# Substitutions in an antibody against a Kocuria PIN domain-containing protein

The target, a PIN domain-containing protein from Kocuria: MDLLLDRSVLLGVRTPERCPELAEVLRRHGHRRLFLPATVLGELLAERPDETLWAEQLELRFPGRVLPADAAVARAWGTLAATAAADPLAGLTAATALVHGLTVLTAEPGRYAGTGAPVLDASPARR

The starting antibody Fv: VH: QVQLVQSGAEVKKPGASVKVSCKASGYINTSRWTNWVRQAPRQGLEWMGMINRLNGETRYAQKFKDRVTMTRDTSTSTVYMELSSLRSEDTAVYYCARETVDRQKGELRDYWGQGTLVTVSS VL: DIVMTQTPLSLSVTPGQPASISCRSSESLPEFFGQYLLYWYLHKPGQPPQLLIYLDSEKASGVPDRFSGSGSGTDFTLKISRVEAEDVGVYYCMQGEDKSRTFGGGTKVEIK

Backbone model:
Amino acid sequence: MDLLLDRSVLLGVRTPERCPELAEVLRRHGHRRLFLPATVLGELLAERPDETLWAEQLELRFPGRVLPADAAVARAWGTLAATAAADPLAGLTAATALVHGLTVLTAEPGRYAGTGAPVLDASPARR
Amino acid sequence: QVQLVQSGAEVKKPGASVKVSCKASGYINTSRWTNWVRQAPRQGLEWMGMINRLNGETRYAQKFKDRVTMTRDTSTSTVYMELSSLRSEDTAVYYCARETVDRQKGELRDYWGQGTLVTVSS
Amino acid sequence: DIVMTQTPLSLSVTPGQPASISCRSSESLPEFFGQYLLYWYLHKPGQPPQLLIYLDSEKASGVPDRFSGSGSGTDFTLKISRVEAEDVGVYYCMQGEDKSRTFGGGTKVEIK
């Protein structure tokens, strides 16, 4: 199953020393296609203003694999009840995954609880 | 479709400055980085730097950092590269270039200006 | 800045035969999702350069299947499986990390 990357994974790739388990998860799933929700570009710029070049060039690294928040995604987002209201950006990512049949790769699996989107957990192992 | 049109050829004396323009034309609406690349006679391609049209952020090659300035005019979709303290070895063809995704095929495509010959001679 | 070294400096190839061009970086290039920010360009006489390969191995739009790229770390290769007359020109690798970009010195490909 192909993967949809959220902001936590993209931030983790930029700082691999803080997310050592992420490299292993990506290596295990290295044969799968990787997609981005278009809204993640905005999330990255809002979170890390000093990463402007890297965030803006993600489209060049994922040609044809940056999925828009189009009408189908917006309608799916609208059907995500309480979770979409509490965290609209997580809701839009989950809606993108549901519309396109993707699994969300994330280091923050709790963001997607109750959305119905399939999740692959890249968070650090519990201690 | 992206089309990049550069300003015309220039002849300059050593010590002068040159400012080359690169205008995006056609129906383009992107805020991506524009690169500047030159090629001197019998030499290879040399990356000079790049500028972000949206916010004006720049990156310069170390070799040119003290002599190059890149600016933009968002109202005309034009970027500029200015090289100061010209020397004879700055004689070259100067190109602007941009990259974009081909939406139909999901593939990367680049667009280059036609090139601007700058000749530096005494 | 990262220095990119290409070999050979020139190739003379019989039409229909393969060609291979190497590119070495002065330091390991950053890896992103199993790919490297390494580009290959062809500069034909009288034309601007054109992109052939990006992300070390992905073909740019309109590039024939006879072109392929590979490599990792510091060592990268462009292959042409069957050289054709329109493939004549100077080939450049370029590292394109976020902070700066650096071309290799170029490899001239000729038909003999």
């Amino acid at each position: 199953m192909d993967l949809l990357l959220d902001r936590s994974v993209l931030l983790g790739v930029r700082t691999p020393e803080r997310c050592p388990e992420l490299a292993e998860v990506l290596r295990r799933h290295g044969h799968r296609r990787l997609f981005l929700p278009a809204t993640v570009l905005g999330e990255l710029l809002a979170e890390r203003p000093d990463e402007t070049l890297w965030a803006e060039q993600l489209e060049l690294r994922f040609p044809g694999r940056v999925l828009p928040a189009d009408a189908a995604v917006a309608r799916a987002w609208g059907t995500l009840a309480a979770t979409a209201a509490a965290d609209p950006l997580a809701g839009l990512t989950a809606a993108t995954a549901l519309v396109h049949g993707l699994t969300v790769l994330t280091a923050e699996p709790g963001r997607y609880a109750g959305t119905g989107a399939p999740v692959l957990d890249a968070s650090p192992a519990r201690r | 479709q992206v089309q990049l049109v550069q300003s015309g050829a220039e002849v300059k004396k050593p010590g002068a400055s040159v400012k080359v323009s690169c205008k995006a034309s056609g129906y383009i609406n992107t805020s991506r980085w524009t690169n500047w690349v030159r090629q001197a006679p019998r030499q290879g391609l040399e990356w000079m730097g790049m500028i972000n049209r949206l916010n004006g952020e720049t990156r310069y090659a170390q070799k040119f950092k003290d002599r190059v300035t890149m600016t933009r005019d968002t109202s005309t979709s034009t970027v500029y590269m200015e090289l100061s303290s010209l020397r004879s070895e700055d004689t070259a063809v100067y190109y602007c270039a941009r990259e974009t995704v081909d939406r139909q095929k999901g593939e990367l495509r680049d667009y280059w200006g036609q090139g601007t010959l700058v000749t530096v001679s005494s | 800045d990262i220095v990119m070294t290409q070999t050979p400096l020139s190739l003379s190839v019989t039409p229909g035969q393969p060609a291979s061009i190497s590119c070495r970086s002065s330091e390991s290039l950053p890896e992103f999702f199993g790919q490297y920010l390494l580009y290959w360009y062809l500069h034909k006489p009288g034309q601007p350069p054109q992109l052939l390969i990006y992300l070390d191995s992905e073909k740019a739009s309109g590039v024939p299947d006879r072109f392929s790229g590979s490599g990792s770390g510091t060592d990268f290769t462009l292959k042409i499986s069957r050289v054709e007359a329109e493939d004549v020109g100077v080939y450049y690798c370029m590292q394109g990390e976020d902070k700066s970009r650096t071309f290799g010195g170029g490899t001239k490909v000729e038909i003999k």

The target's site includes a helical stretch from Thr52 to Arg61, the following loop through Val66, and a hydrophobic patch around Leu10 and Val13, beside Arg14. Antibody residues carry H: (heavy) or L: (light), while target residues have no prefix. Numbering is sequential along each chain.

All structures and outcomes here come from computation, not experiment. Each candidate is compared with the reference, the best design so far, initially the starting antibody.

## H:W33P + H:R59E

What do proline in CDR-H1 and a charge reversal in CDR-H2 do?

Prediction: Binding is expected to diminish sharply. Both original side chains rest against Leu53, and the candidate has no reliable pose. Losing that packing may matter, but neither substitution is isolated.

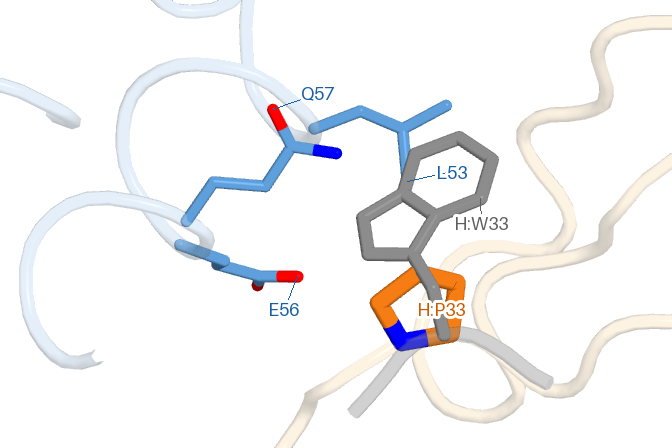
H:W33P near target Leu53, Glu56 and Gln57, with the old side chain gray, the new orange and target residues blue. The close-ups each come from a single predicted structure, whose polar contacts are dashed; the text goes by what most predictions agree on, which may be fewer bonds.

## H:M50Y

Does tyrosine suit this CDR-H2 position?

Prediction: It greatly diminishes modelled binding. Flexible H:Met50 lies against Leu53, whereas the candidate cannot be placed confidently. A rigid ring may be harder to accommodate.

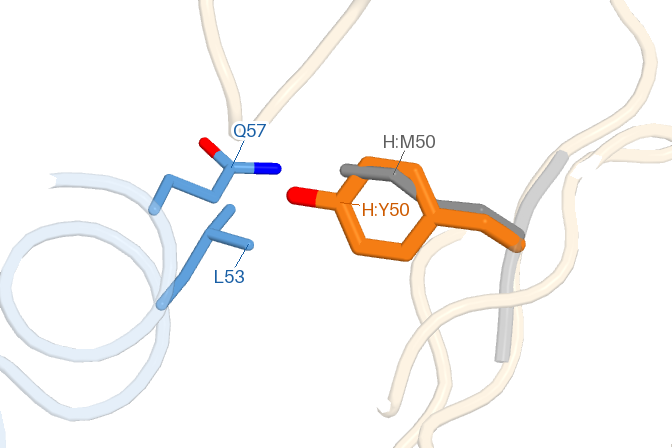
H:M50Y laid onto the reference pose, near target Leu53 and Gln57.

## L:F33V + L:L55W

What if a CDR-L1 side chain shrinks while one in CDR-L2 grows?

Prediction: Computed binding diminishes steeply. L:Phe33 contacts Leu5, Leu10, Val13, Leu26, Leu34 and Phe62, while L:Leu55 meets Arg61. No dependable pose emerges. Valine is probably too short for that hydrophobic patch, though tryptophan may contribute.

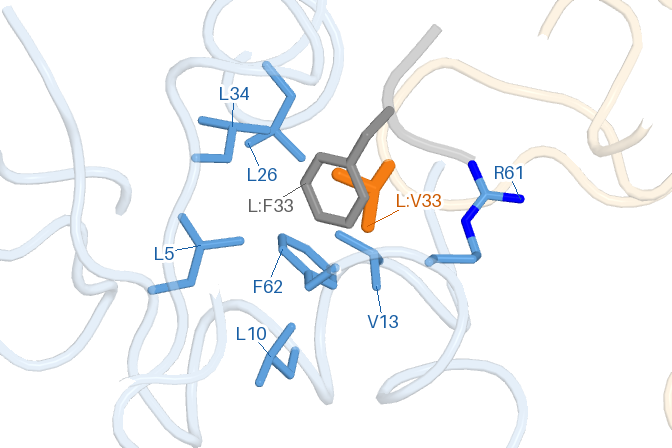
L:F33V among target Leu5, Leu10, Val13, Leu26, Leu34 and Phe62.

## L:F32M

Can methionine replace this CDR-L1 phenylalanine?

Prediction: The substitution is predicted to diminish binding. Methionine keeps the contacts with Val13, Trp54 and Arg61 and adds a backbone hydrogen bond to Arg61, but loses Leu58 and Phe62. The bond apparently does not repay the lost packing.

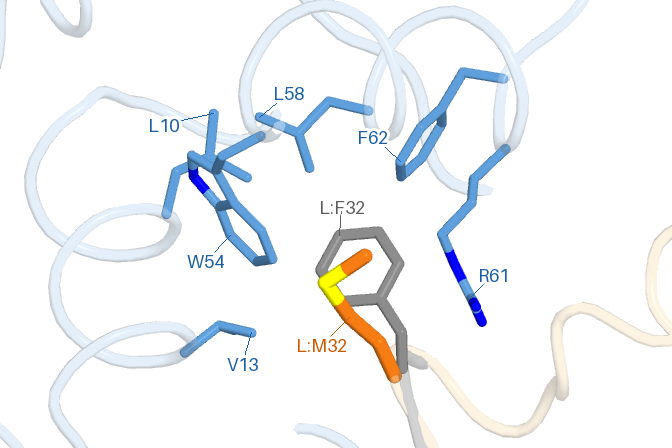
L:F32M beside target Val13, Trp54, Leu58, Arg61 and Phe62.

## L:F32Y + L:D98S + L:R101K

How does tyrosine fare there, alongside two CDR-L3 substitutions?

Prediction: Expected binding diminishes greatly, and the pose becomes uncertain. Tyrosine adds a hydroxyl in largely hydrophobic surroundings, and serine cannot retain L:Asp98's salt bridge to Arg14. Either could be costly; L:Arg101 only grazes Gln57.

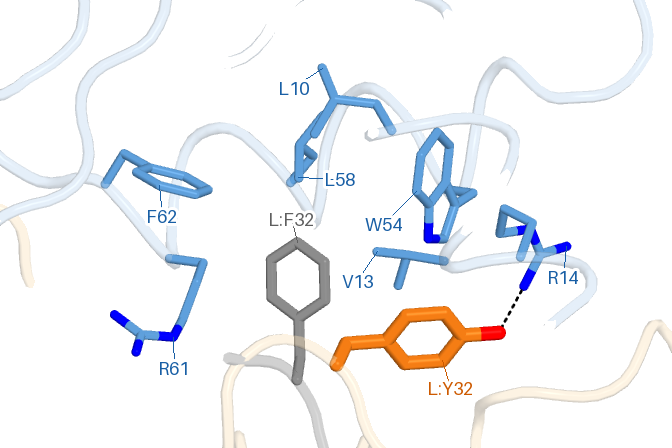
L:F32Y near target Val13, Arg14, Trp54 and Arg61.

## H:R59F + H:E107A + L:L55D

What follows from removing two heavy-chain charges and adding one in CDR-L2?

Prediction: Together they diminish computed binding. H:Phe59 still meets Leu53, and H:Ala107, like the glutamate, only brushes Pro63. L:Asp55 adds a salt bridge to Arg61, and hydrogen bonds form from H:Ser31 to Glu56 and L:Tyr39 to Arg61. These gains leave the decline unexplained.

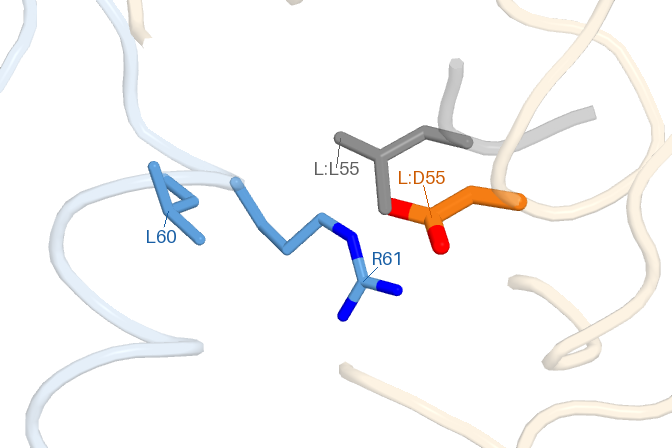
L:L55D beside target Leu60 and Arg61.

## H:W33F

Is a smaller aromatic ring preferable in CDR-H1?

Prediction: Phenylalanine is predicted to diminish binding. H:Trp33 leans on Leu53, while its replacement yields no trustworthy pose. Tryptophan's larger surface or its ring NH may be needed.

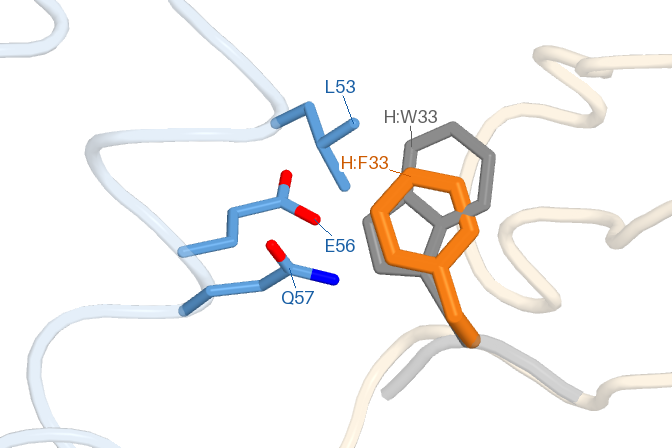
H:W33F laid onto the reference pose, near target Leu53, Glu56 and Gln57.

## H:G106Y + L:Y54H

What happens when CDR-H3 gains a tyrosine and the light framework loses one?

Prediction: Modelled binding diminishes. H:Gly106 skims Pro63 and Gly64, and L:Tyr54 sits against Pro63. Crowding or poorer packing at this loop is plausible, but there is no reliable pose to check.

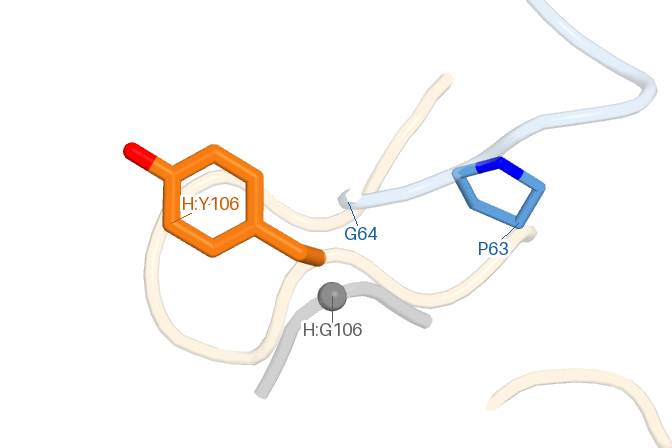
H:G106Y beside target Pro63 and Gly64.

## L:L55R + L:D98N

Does a more positive light chain suit the site?

Prediction: This pair is expected to diminish binding. The original residues contact Arg61 and Arg14, respectively. The new pose is uncertain, but arginine could repel Arg61, and neutral asparagine cannot form the Arg14 salt bridge.

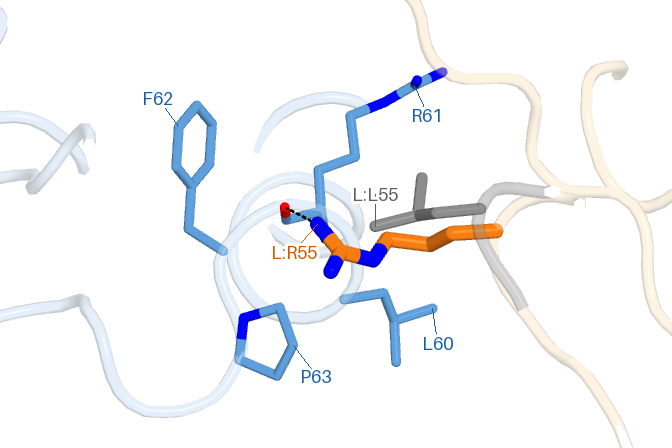
L:L55R near target Leu60, Arg61, Phe62 and Pro63.

## H:S31G + H:T100V + L:L55Y

What about removing hydroxyls from CDR-H1 and CDR-H3 while placing tyrosine in CDR-L2?

Prediction: The result is diminished binding in the model. In the reference, H:Ser31 hardly reaches Glu56, H:Thr100 has no lasting target contact, and L:Leu55 adjoins Arg61. Without a credible new pose, the cause stays open.

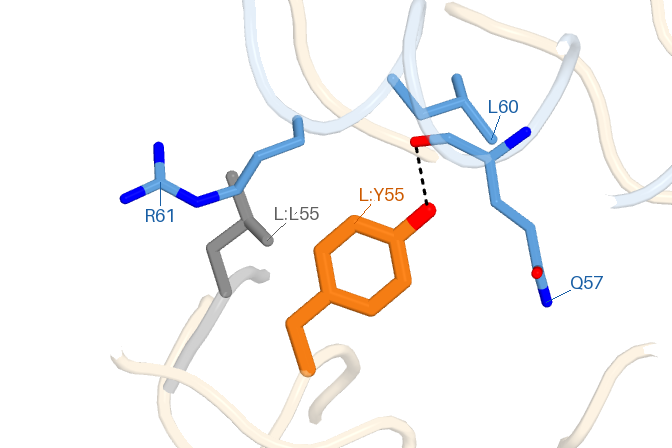
L:L55Y near target Gln57, Leu60 and Arg61.

## H:R103Q

How does neutral glutamine compare with arginine in CDR-H3?

Prediction: It is predicted to boost binding greatly, and this candidate becomes the reference. Arginine makes no steady contact, whereas H:Gln103 hydrogen-bonds to the backbone of Gly64, Arg65 and Val66 and rests against Val66. Its amide both donates and accepts hydrogen bonds, which likely suits exposed loop backbone. Elsewhere, L:Phe32 loses Leu58.

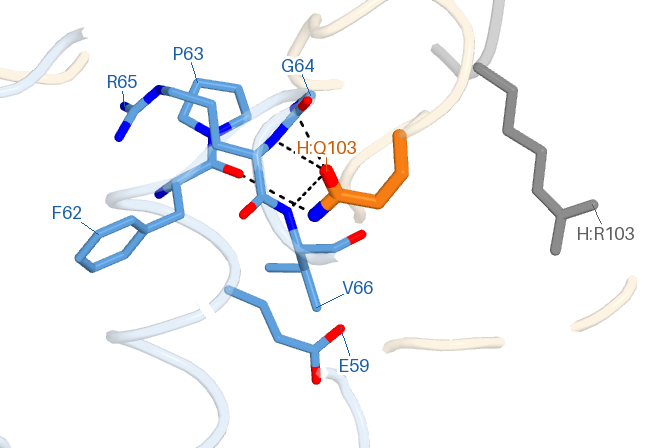
H:R103Q near target Gly64, Arg65 and Val66, with the old binder laid onto the new pose.

## H:V101Y + L:K99F

What does an added aromatic ring in each CDR3 bring?

Prediction: Computed binding diminishes sharply. H:Val101 touches Glu59, Leu60 and Pro63, while tyrosine meets Pro63 and Gly64. L:Phe99 covers Leu53, Glu56, Gln57 and Leu60, where lysine only grazes Leu53, and L:Phe32 gains packing too.

However, H:Met50 loses Leu53, and the hydrogen bonds from H:Glu57 to Thr52 and H:Gln103 to Gly64 disappear. The added bulk may displace the heavy chain.

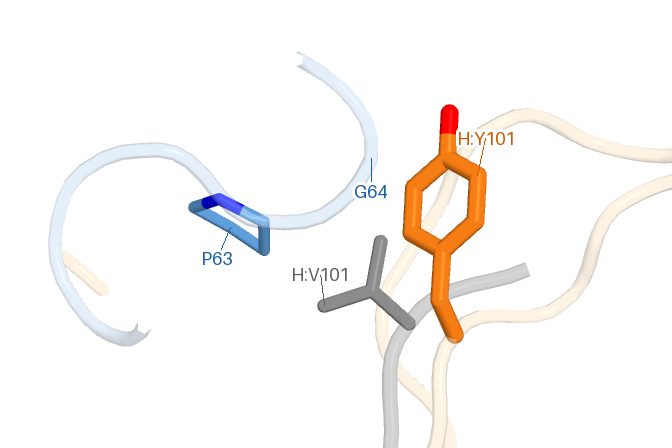
H:V101Y near target Pro63 and Gly64, with the old binder laid onto the new pose.

## H:T30I + H:M50Y + L:L37Q

How does H:Tyr50 fare with substitutions in both CDR1 loops?

Prediction: The combination diminishes expected binding. Tyrosine keeps the Leu53 contact this time, but H:Ile30 loses a faint touch on Glu59, and L:Gln37 retains Arg61 without Gln57. L:Phe32 also loses Trp54, and L:Phe33 loses Arg61. These losses may outweigh gains that include a salt bridge from H:Arg32 to Glu59.

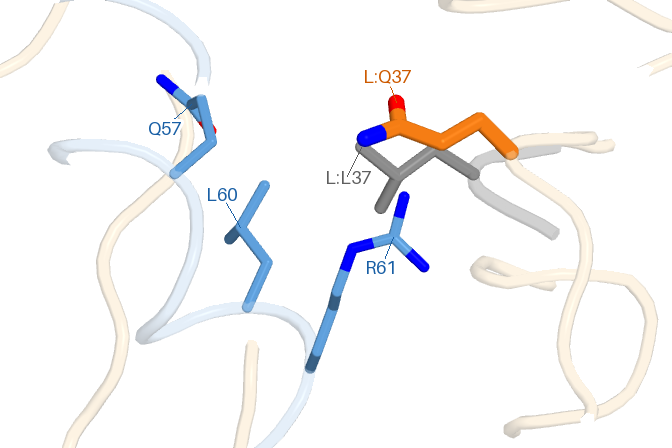
L:L37Q beside target Gln57, Leu60 and Arg61.

## H:N52Y + H:E99L

What if CDR-H2 gains tyrosine and CDR-H3 trades glutamate for leucine?

Prediction: The pair boosts modelled binding and joins H:R103Q in the reference. H:Tyr52 packs against Thr52, which asparagine scarcely reaches. H:Leu99 keeps glutamate's contact with Leu60, plausibly a better match without the charge. H:Arg32 gains a salt bridge to Glu59, H:Leu108 reaches Pro63, and L:Phe32's backbone bonds to Arg61, although H:Trp33 loses a hydrogen bond to Glu56. Neither substitution can be credited alone.

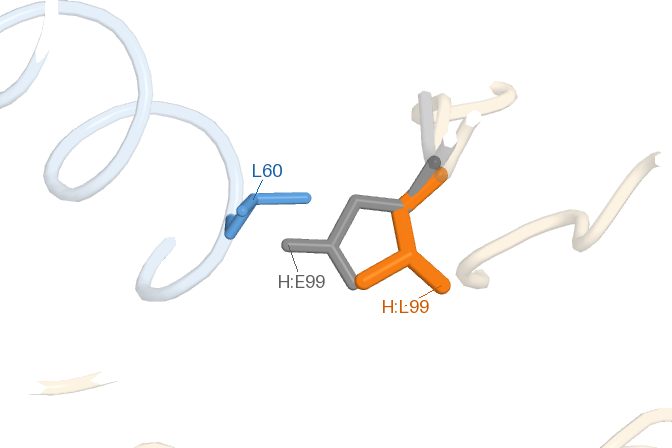
H:E99L beside target Leu60.

## H:L108V + L:F32I + L:Q35E

What comes of smaller branched side chains in CDR-H3 and CDR-L1, plus a CDR-L1 glutamate?

Prediction: They are expected to boost binding, and all are carried forward. H:Val108 retains Leu60 and Pro63. L:Ile32 keeps Trp54 and Arg61, exchanging Val13 and Arg14 for Gln57 and Leu58. L:Glu35 replaces glutamine's hydrogen bonds to Arg61 with a salt bridge. Elsewhere, L:Phe33 gains Leu58 and L:Leu37 loses Arg61. Charge pairing and repacking may both help, but their shares are unknown.

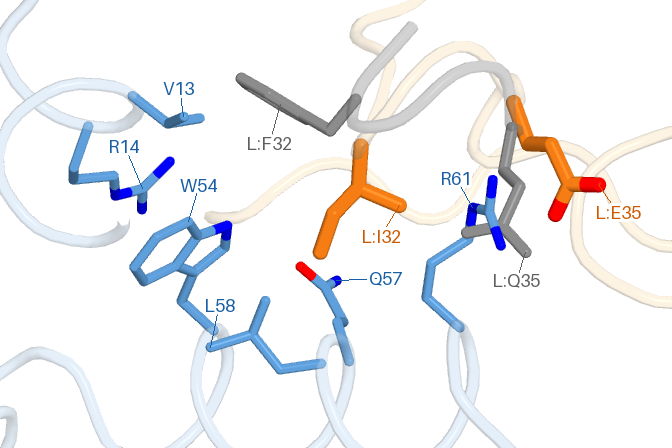
L:F32I + L:Q35E near target Trp54, Gln57, Leu58 and Arg61.

## What this target wants

The best design carries H:N52Y + H:E99L + H:R103Q + H:L108V + L:F32I + L:Q35E and is predicted to bind far better than the start, with a confidently modelled interface.

Its sequence: VH: QVQLVQSGAEVKKPGASVKVSCKASGYINTSRWTNWVRQAPRQGLEWMGMIYRLNGETRYAQKFKDRVTMTRDTSTSTVYMELSSLRSEDTAVYYCARLTVDQQKGEVRDYWGQGTLVTVSS VL: DIVMTQTPLSLSVTPGQPASISCRSSESLPEIFGEYLLYWYLHKPGQPPQLLIYLDSEKASGVPDRFSGSGSGTDFTLKISRVEAEDVGVYYCMQGEDKSRTFGGGTKVEIK

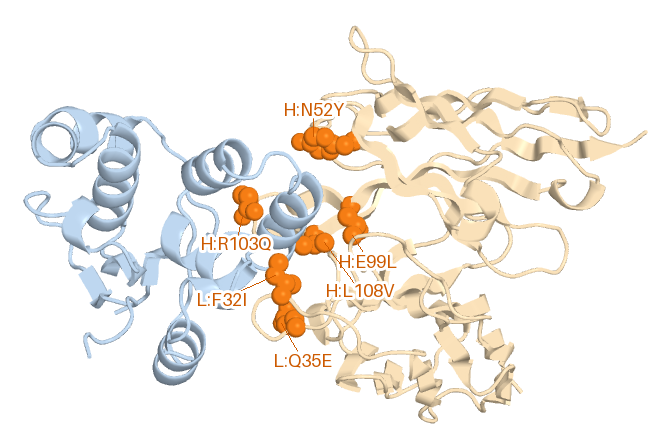
The final complex, with the target pale blue, the binder pale orange and substituted side chains as orange spheres.

The predictions favor glutamine at H:103 against the Gly64–Val66 backbone, the only gain traced to a single substitution. They also favor aliphatic residues at H:99, H:101 and H:108 over Leu60 and Pro63, with H:Trp33, H:Met50 and H:Tyr52 around Thr52 and Leu53.

On the light chain, the favored pattern is L:Phe33 in the hydrophobic patch, isoleucine or phenylalanine at L:32, leucine at L:55, and acidic residues at L:35 and L:98 facing Arg61 and Arg14.

The predictions argue against shrinking H:Trp33 and against H:M50Y or L:F32M. Less directly, from combined substitutions, they discourage shrinking L:Phe33, replacing L:Leu55, neutralizing L:Asp98, and adding rings at H:101 and L:99 together.